The binder, a nanobody, covered a surface of the TonB C-terminal domain-containing protein from an Oxalobacteraceae bacterium. That surface was built from β-strands carrying both charged and aliphatic side chains, bordered by helices and loops.

Target sequence: MFGSVDQDIGVTMYIDSWRQKVERNGNMNYRPSAPDGAREDPVVTVSIRSDGSVEEIAIVRSSGLPEIDNAVRRIVGLYARYGAFPPDLARRYDVIEIRRIWRFDDKLRIREEMR

Starting nanobody sequence: QVQLVESGGGLVQPGGSLRLSCAASGSNVSLTSMGWYRQAPGKQRELVAHIRIIGRTNYADSVKGRFTISRDNAKNTVYLQMNSLKPEDTAVYYCNEATFVYGKGGNLIPLEYRSWGQGTQVTVSS

A model of the two together, with the target as the first chain:
Amino acid sequence: MFGSVDQDIGVTMYIDSWRQKVERNGNMNYRPSAPDGAREDPVVTVSIRSDGSVEEIAIVRSSGLPEIDNAVRRIVGLYARYGAFPPDLARRYDVIEIRRIWRFDDKLRIREEMR
Amino acid sequence: QVQLVESGGGLVQPGGSLRLSCAASGSNVSLTSMGWYRQAPGKQRELVAHIRIIGRTNYADSVKGRFTISRDNAKNTVYLQMNSLKPEDTAVYYCNEATFVYGKGGNLIPLEYRSWGQGTQVTVSS
């Protein structure tokens, strides 16, 4: 289980804004056609650069179904760029790594691994 | 369930070398950011070396040029090669996986990390 450190509210707000955009994209564009056979929700790290571009997508824990894992990559890749870091955040940081559980029920829901 | 086991510590003379190993199971070291940390008695735990998912590395100023972090994806293992060891390197060394915010000037801020293991003791003594 992961511990977390509450550090910078600007980072927290950016991650939450990013989460909302990704959930919206997934819910507008993703339609699971596979039976409900995934044994695990995938755990995914998306690394975002200060200009909003994606540096890396790593599926740390696979869902066990290629269709779901591929959907993760497709949903993240629907945007060429996410929002750039606000100027104050961009002056301090170059990359934010965002690791979340992606739940594909009737909707895509993105959750922290720890509460 | 992820397990990270540190090994390779020991007693060494100043100027000597050691290679620490971090064997992982339940997690793939190539798909997560990994770091080596150390804690000397009476001090706070500090990050000494870090390897990103993309393979880029970062080091604390106190170890730059002497320590090298690397990983062997086939063995699912992360290494810390420690050369030119000094008495001030004496500490318990830990590995961990974490997510980070990467800042200007080499500033690394951990966001999420796993519980710490037992670590491996490194003692540099005449």

Numbering runs sequentially along each chain, with no antibody scheme. All structures were predicted and all outcomes computed from their interfaces; nothing was measured.

At the start, binder F100 and Y102 in CDR3 paired backbone to backbone with the target strand bearing D94, V95 and E97. CDR1 reached target V60 and E97, while CDR2 lay against target T45, E55, E56 and A58. Each design was compared with the parent sequence, meaning the best so far, and all substitutions were in the binder.

## Design 1: N28I

N28I replaced a CDR1 asparagine that had no consistent contact with the target. The predicted hold on the target became tighter, and this design became the parent sequence. I28 only grazed target V60, while binder framework residues R45 and W116 gained packing against target F2. A nonpolar residue may have suited the neighbourhood of a valine, but so light a contact explained little.

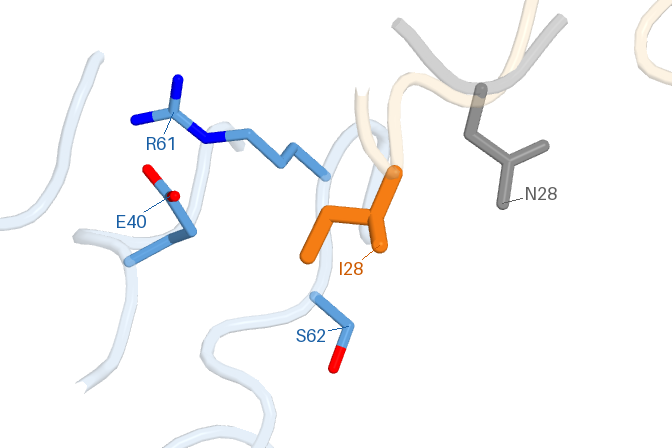
N28I near target E40, R61 and S62, with the old binder overlaid on the new pose, the old side chain gray, the new one orange and target residues blue. Only one of the repeated predictions is pictured each time, with dashes for its possible hydrogen bonds; the text counts only contacts that most of the models share.

## Design 2: K104R

K104R exchanged a CDR3 lysine that lay against target R91, R92 and D94, with a backbone hydrogen bond to R92 and a salt bridge to D94. Computed affinity turned out essentially unchanged, so the parent sequence stayed. R104 kept both bonds and added a hydrogen bond to the backbone of target A90. CDR3 gained contacts with target G3 and V5, but the framework lost its packing on target F2, and these changes may have cancelled.

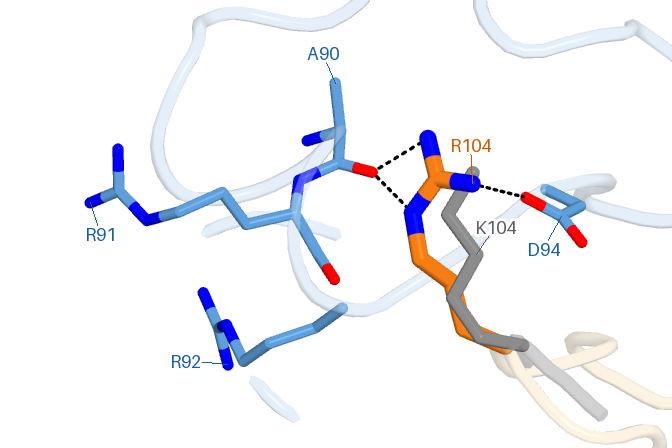
K104R beside target A90, R91, R92 and D94.

## Design 3: I54N and I109T

I54N replaced a CDR2 residue resting on target E56, and I109T a CDR3 residue resting on target V5 and Y93. The pair was flagged as probably tighter in the prediction, and both were carried forward. N54 just brushed target E55 and E56, as T109 did target Y93. Binder L31 and R114 gained packing, while binder E112 lost its salt bridge to target R100. A polar amide plausibly suited the glutamates better than isoleucine, though neither substitution could be credited alone.

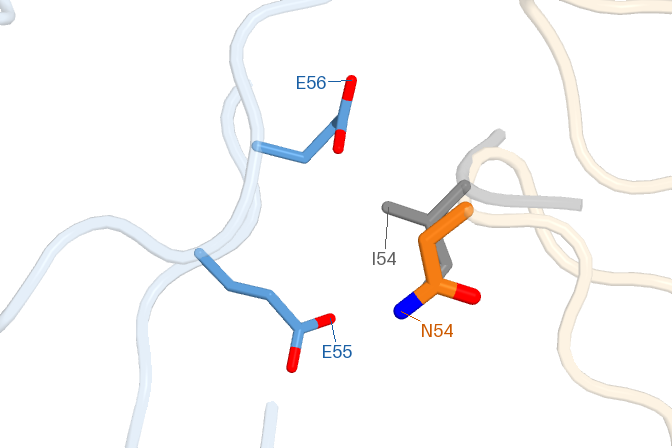
I54N beside target E55 and E56.

## Design 4: L111G

L111G removed the side chain of a CDR3 leucine whose backbone hydrogen-bonded to target Q7. The modelled hold was far looser, and leucine stayed. G111 made no lasting contact, and binder F100 lost a hydrogen bond to target E97. Glycine's flexibility may have unsettled the loop where it paired with the target strand.

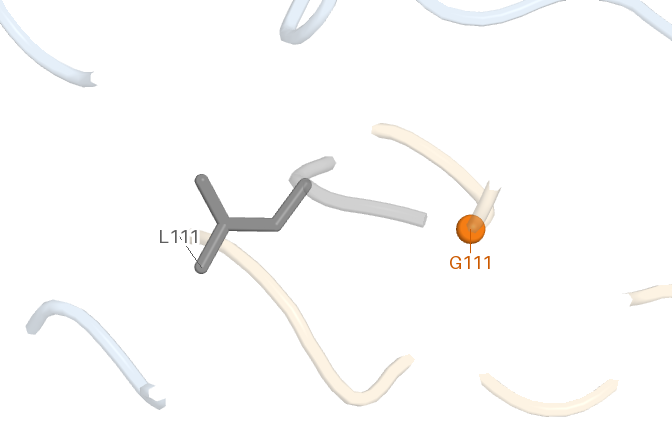
L111G, with the old binder overlaid on the new pose and no target residue near enough to draw.

## Design 5: S27G

S27G trimmed a CDR1 serine that skimmed target V60. Predicted affinity came out about the same, and the parent sequence was retained. G27 had no regular partner, and the hydrogen bond from binder L111 to target Q7 disappeared, suggesting that neither this bond nor the serine contributed much.

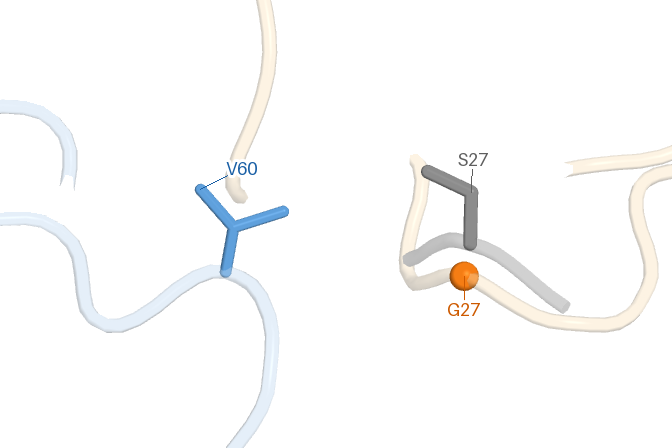
S27G near target V60.

## Design 6: G103K

G103K put a long, charged side chain on a CDR3 glycine in light contact with target R92, Y93 and D94. The prediction marked it as probably far looser than the parent sequence, and it was dropped. K103 leaned on target Y93, while binder L31 and L111 lost contacts. The loop may have needed glycine's backbone freedom, or the charge may have sat poorly near target R92.

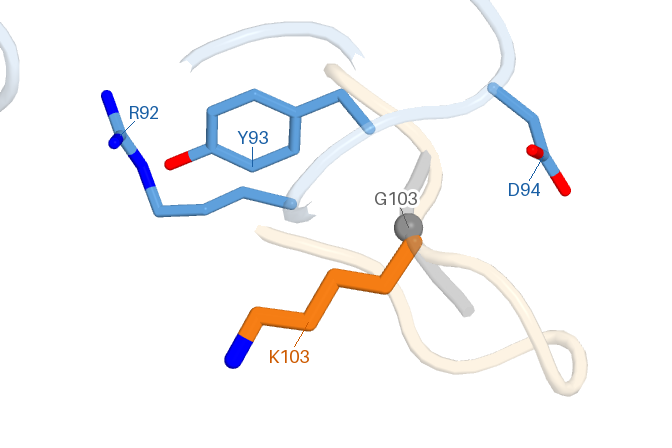
G103K beside target R92, Y93 and D94.

## Design 7: N54A

N54A removed the CDR2 amide that lightly touched target E55 and E56. The effect was a looser predicted hold, so asparagine remained. A54 packed against target E55. Both nonpolar residues seen here, isoleucine and alanine, belonged to less favored designs, consistent with this acidic patch preferring a polar hydrogen-bond donor.

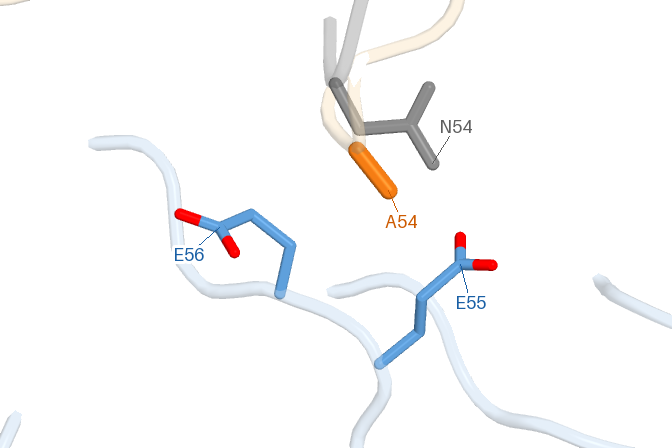
N54A beside target E55 and E56.

## Design 8: S33R

S33R enlarged a CDR1 serine that hydrogen-bonded to target E97. Computed affinity turned out lower, and serine was kept. R33 formed a salt bridge with that glutamate, but the binder shifted, taking its I53 off target T45 and its L31 off target A58. Making room for arginine apparently cost more than the charge pair returned.

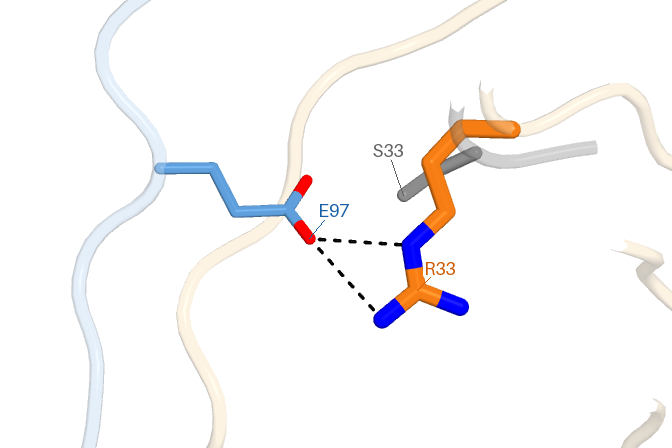
S33R beside target E97.

## Design 9: S33F

S33F replaced the same serine, the partner of target E97, with an aromatic residue. It was flagged with a far looser predicted hold and set aside. F33 lay on target T45 and E97 without the hydrogen bond, and the binder again moved, separating its I53 from target T45. Bulk seemed the shared problem, probably compounded here by placing a nonpolar ring against a carboxylate.

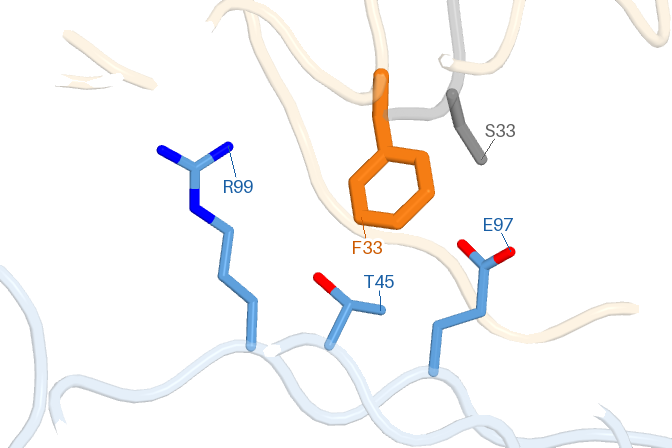
S33F among target T45, E97 and R99.

## Design 10: S33N

S33N swapped the hydroxyl bonded to target E97 for an amide. The modelled hold loosened, and the parent sequence stood. N33 still hydrogen-bonded to target E97, so that bond alone was not enough. All three replacements were larger than serine, suggesting that the site favored a residue both small and polar.

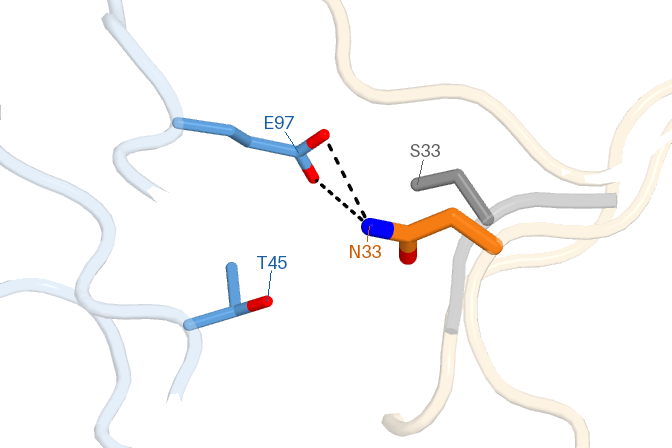
S33N beside target T45 and E97.

## Design 11: V101L

V101L lengthened a CDR3 valine nestled against target V11, Y93 and I96. Expected affinity was effectively unchanged, and valine stayed. L101 met the same residues, so this hydrophobic patch appeared to accept the extra carbon without rewarding it.

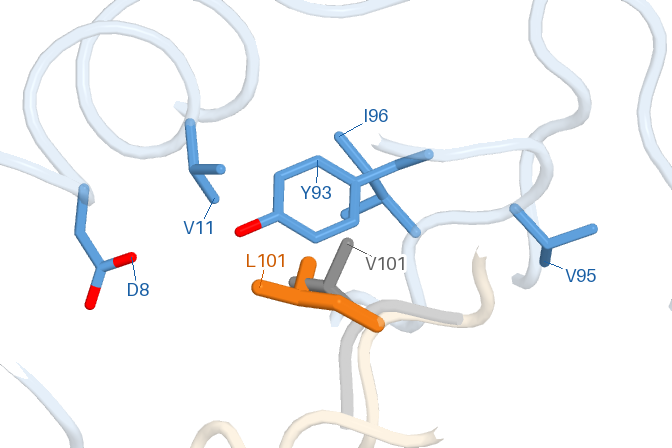
V101L among target D8, V11, Y93, V95 and I96.

## Design 12: I28M

I28M changed a CDR1 isoleucine that, in the current parent sequence, had no stable target contact. The design was predicted to be indistinguishable from the parent sequence and was not adopted. M28 found no partner either, and binder R52 lost its salt bridge to target E55. Either nonpolar side chain seemed acceptable at this peripheral position.

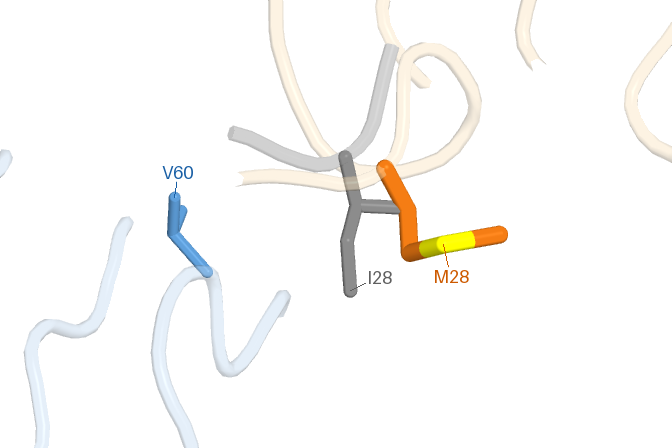
I28M near target V60.

## Design 13: T32N

T32N replaced a CDR1 threonine that only just reached target R99. The computed hold tightened, and this design became the parent sequence. N32 hydrogen-bonded to target T45 and packed against target V60. Nearby, binder V29 settled on target I59 and S62, and binder S30 made a backbone hydrogen bond with target I59, though binder L31 left target A58. The amide probably helped seat CDR1 along this strand.

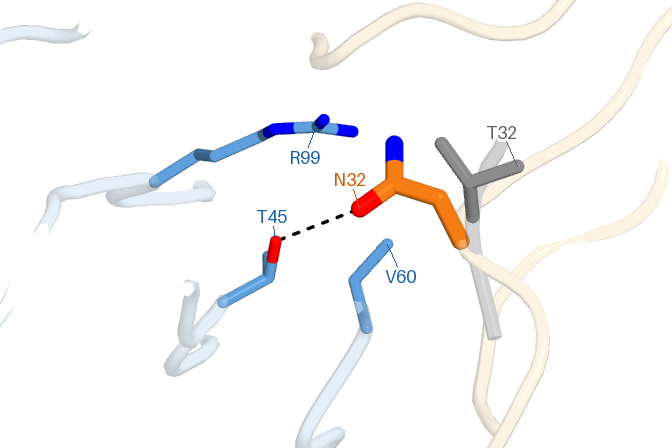
T32N among target T45, V60 and R99.

## Design 14: F100L and P110E

F100L and P110E both altered CDR3, where the phenylalanine's backbone bonded to target E97 and the proline grazed target V5. Predicted affinity turned out far lower, and neither was kept. The binder could not be placed reliably, leaving no new contacts to interpret. Losing the aromatic ring or the rigid proline might have disturbed the loop's shape, but the effects could not be separated.

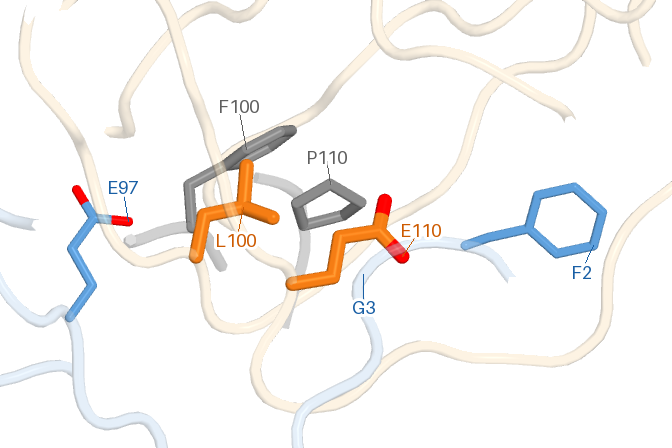
F100L and P110E with target F2, G3 and E97.

## Design 15: I53E

I53E introduced an acid in CDR2, where isoleucine packed against target T45, E56 and A58. It was flagged as probably far looser in the model, and isoleucine stayed. E53 still touched target A58 but sat close to the negative charge of target E56, and binder N54 lost the contacts it had by then formed with target E55 and E56. Repulsion and reduced nonpolar packing were the likely causes.

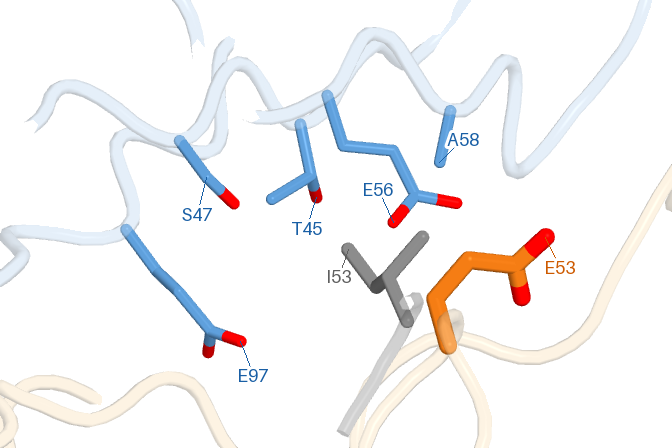
I53E among target T45, S47, E56, A58 and E97.

## What the predictions favored

The best overall was design 13, which carried N28I, T32N, I54N and I109T. It was predicted to bind far more tightly than the starting nanobody, with a confidently modelled interface.

Final sequence: QVQLVESGGGLVQPGGSLRLSCAASGSIVSLNSMGWYRQAPGKQRELVAHIRINGRTNYADSVKGRFTISRDNAKNTVYLQMNSLKPEDTAVYYCNEATFVYGKGGNLTPLEYRSWGQGTQVTVSS

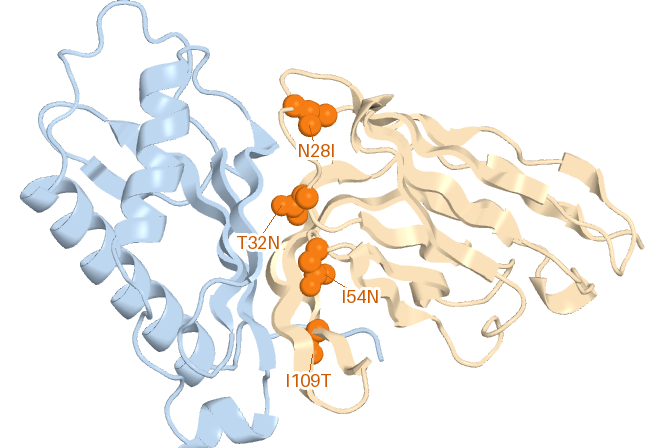
The final complex, with the target pale blue, the binder pale orange and side chains that differ from the start as orange spheres.

The predictions favored a binder that made backbone hydrogen bonds to the target's strands from both CDR3 and CDR1: binder F100 and Y102 along target D94, V95 and E97, and binder S30 at target I59. In CDR3, valine or leucine at 101 suited the patch of target V11, Y93 and I96, and lysine or arginine at 104 paired with target D94. Binder E97 formed a salt bridge with target R99, though it was never varied.

In CDR1, the preference was for asparagine at 32 against target T45 and V60, a small serine at 33 facing target E97, and a nonpolar residue at 28, for unclear reasons. In CDR2, it was for hydrophobic isoleucine at 53 and polar asparagine at 54 beside target E55 and E56.

The predictions disfavored larger residues at binder position 33, an acid at 53, alanine at 54, lysine in place of G103, glycine in place of L111, and F100L combined with P110E. An added contact was no guarantee of improvement, particularly when the binder had to shift to accommodate it.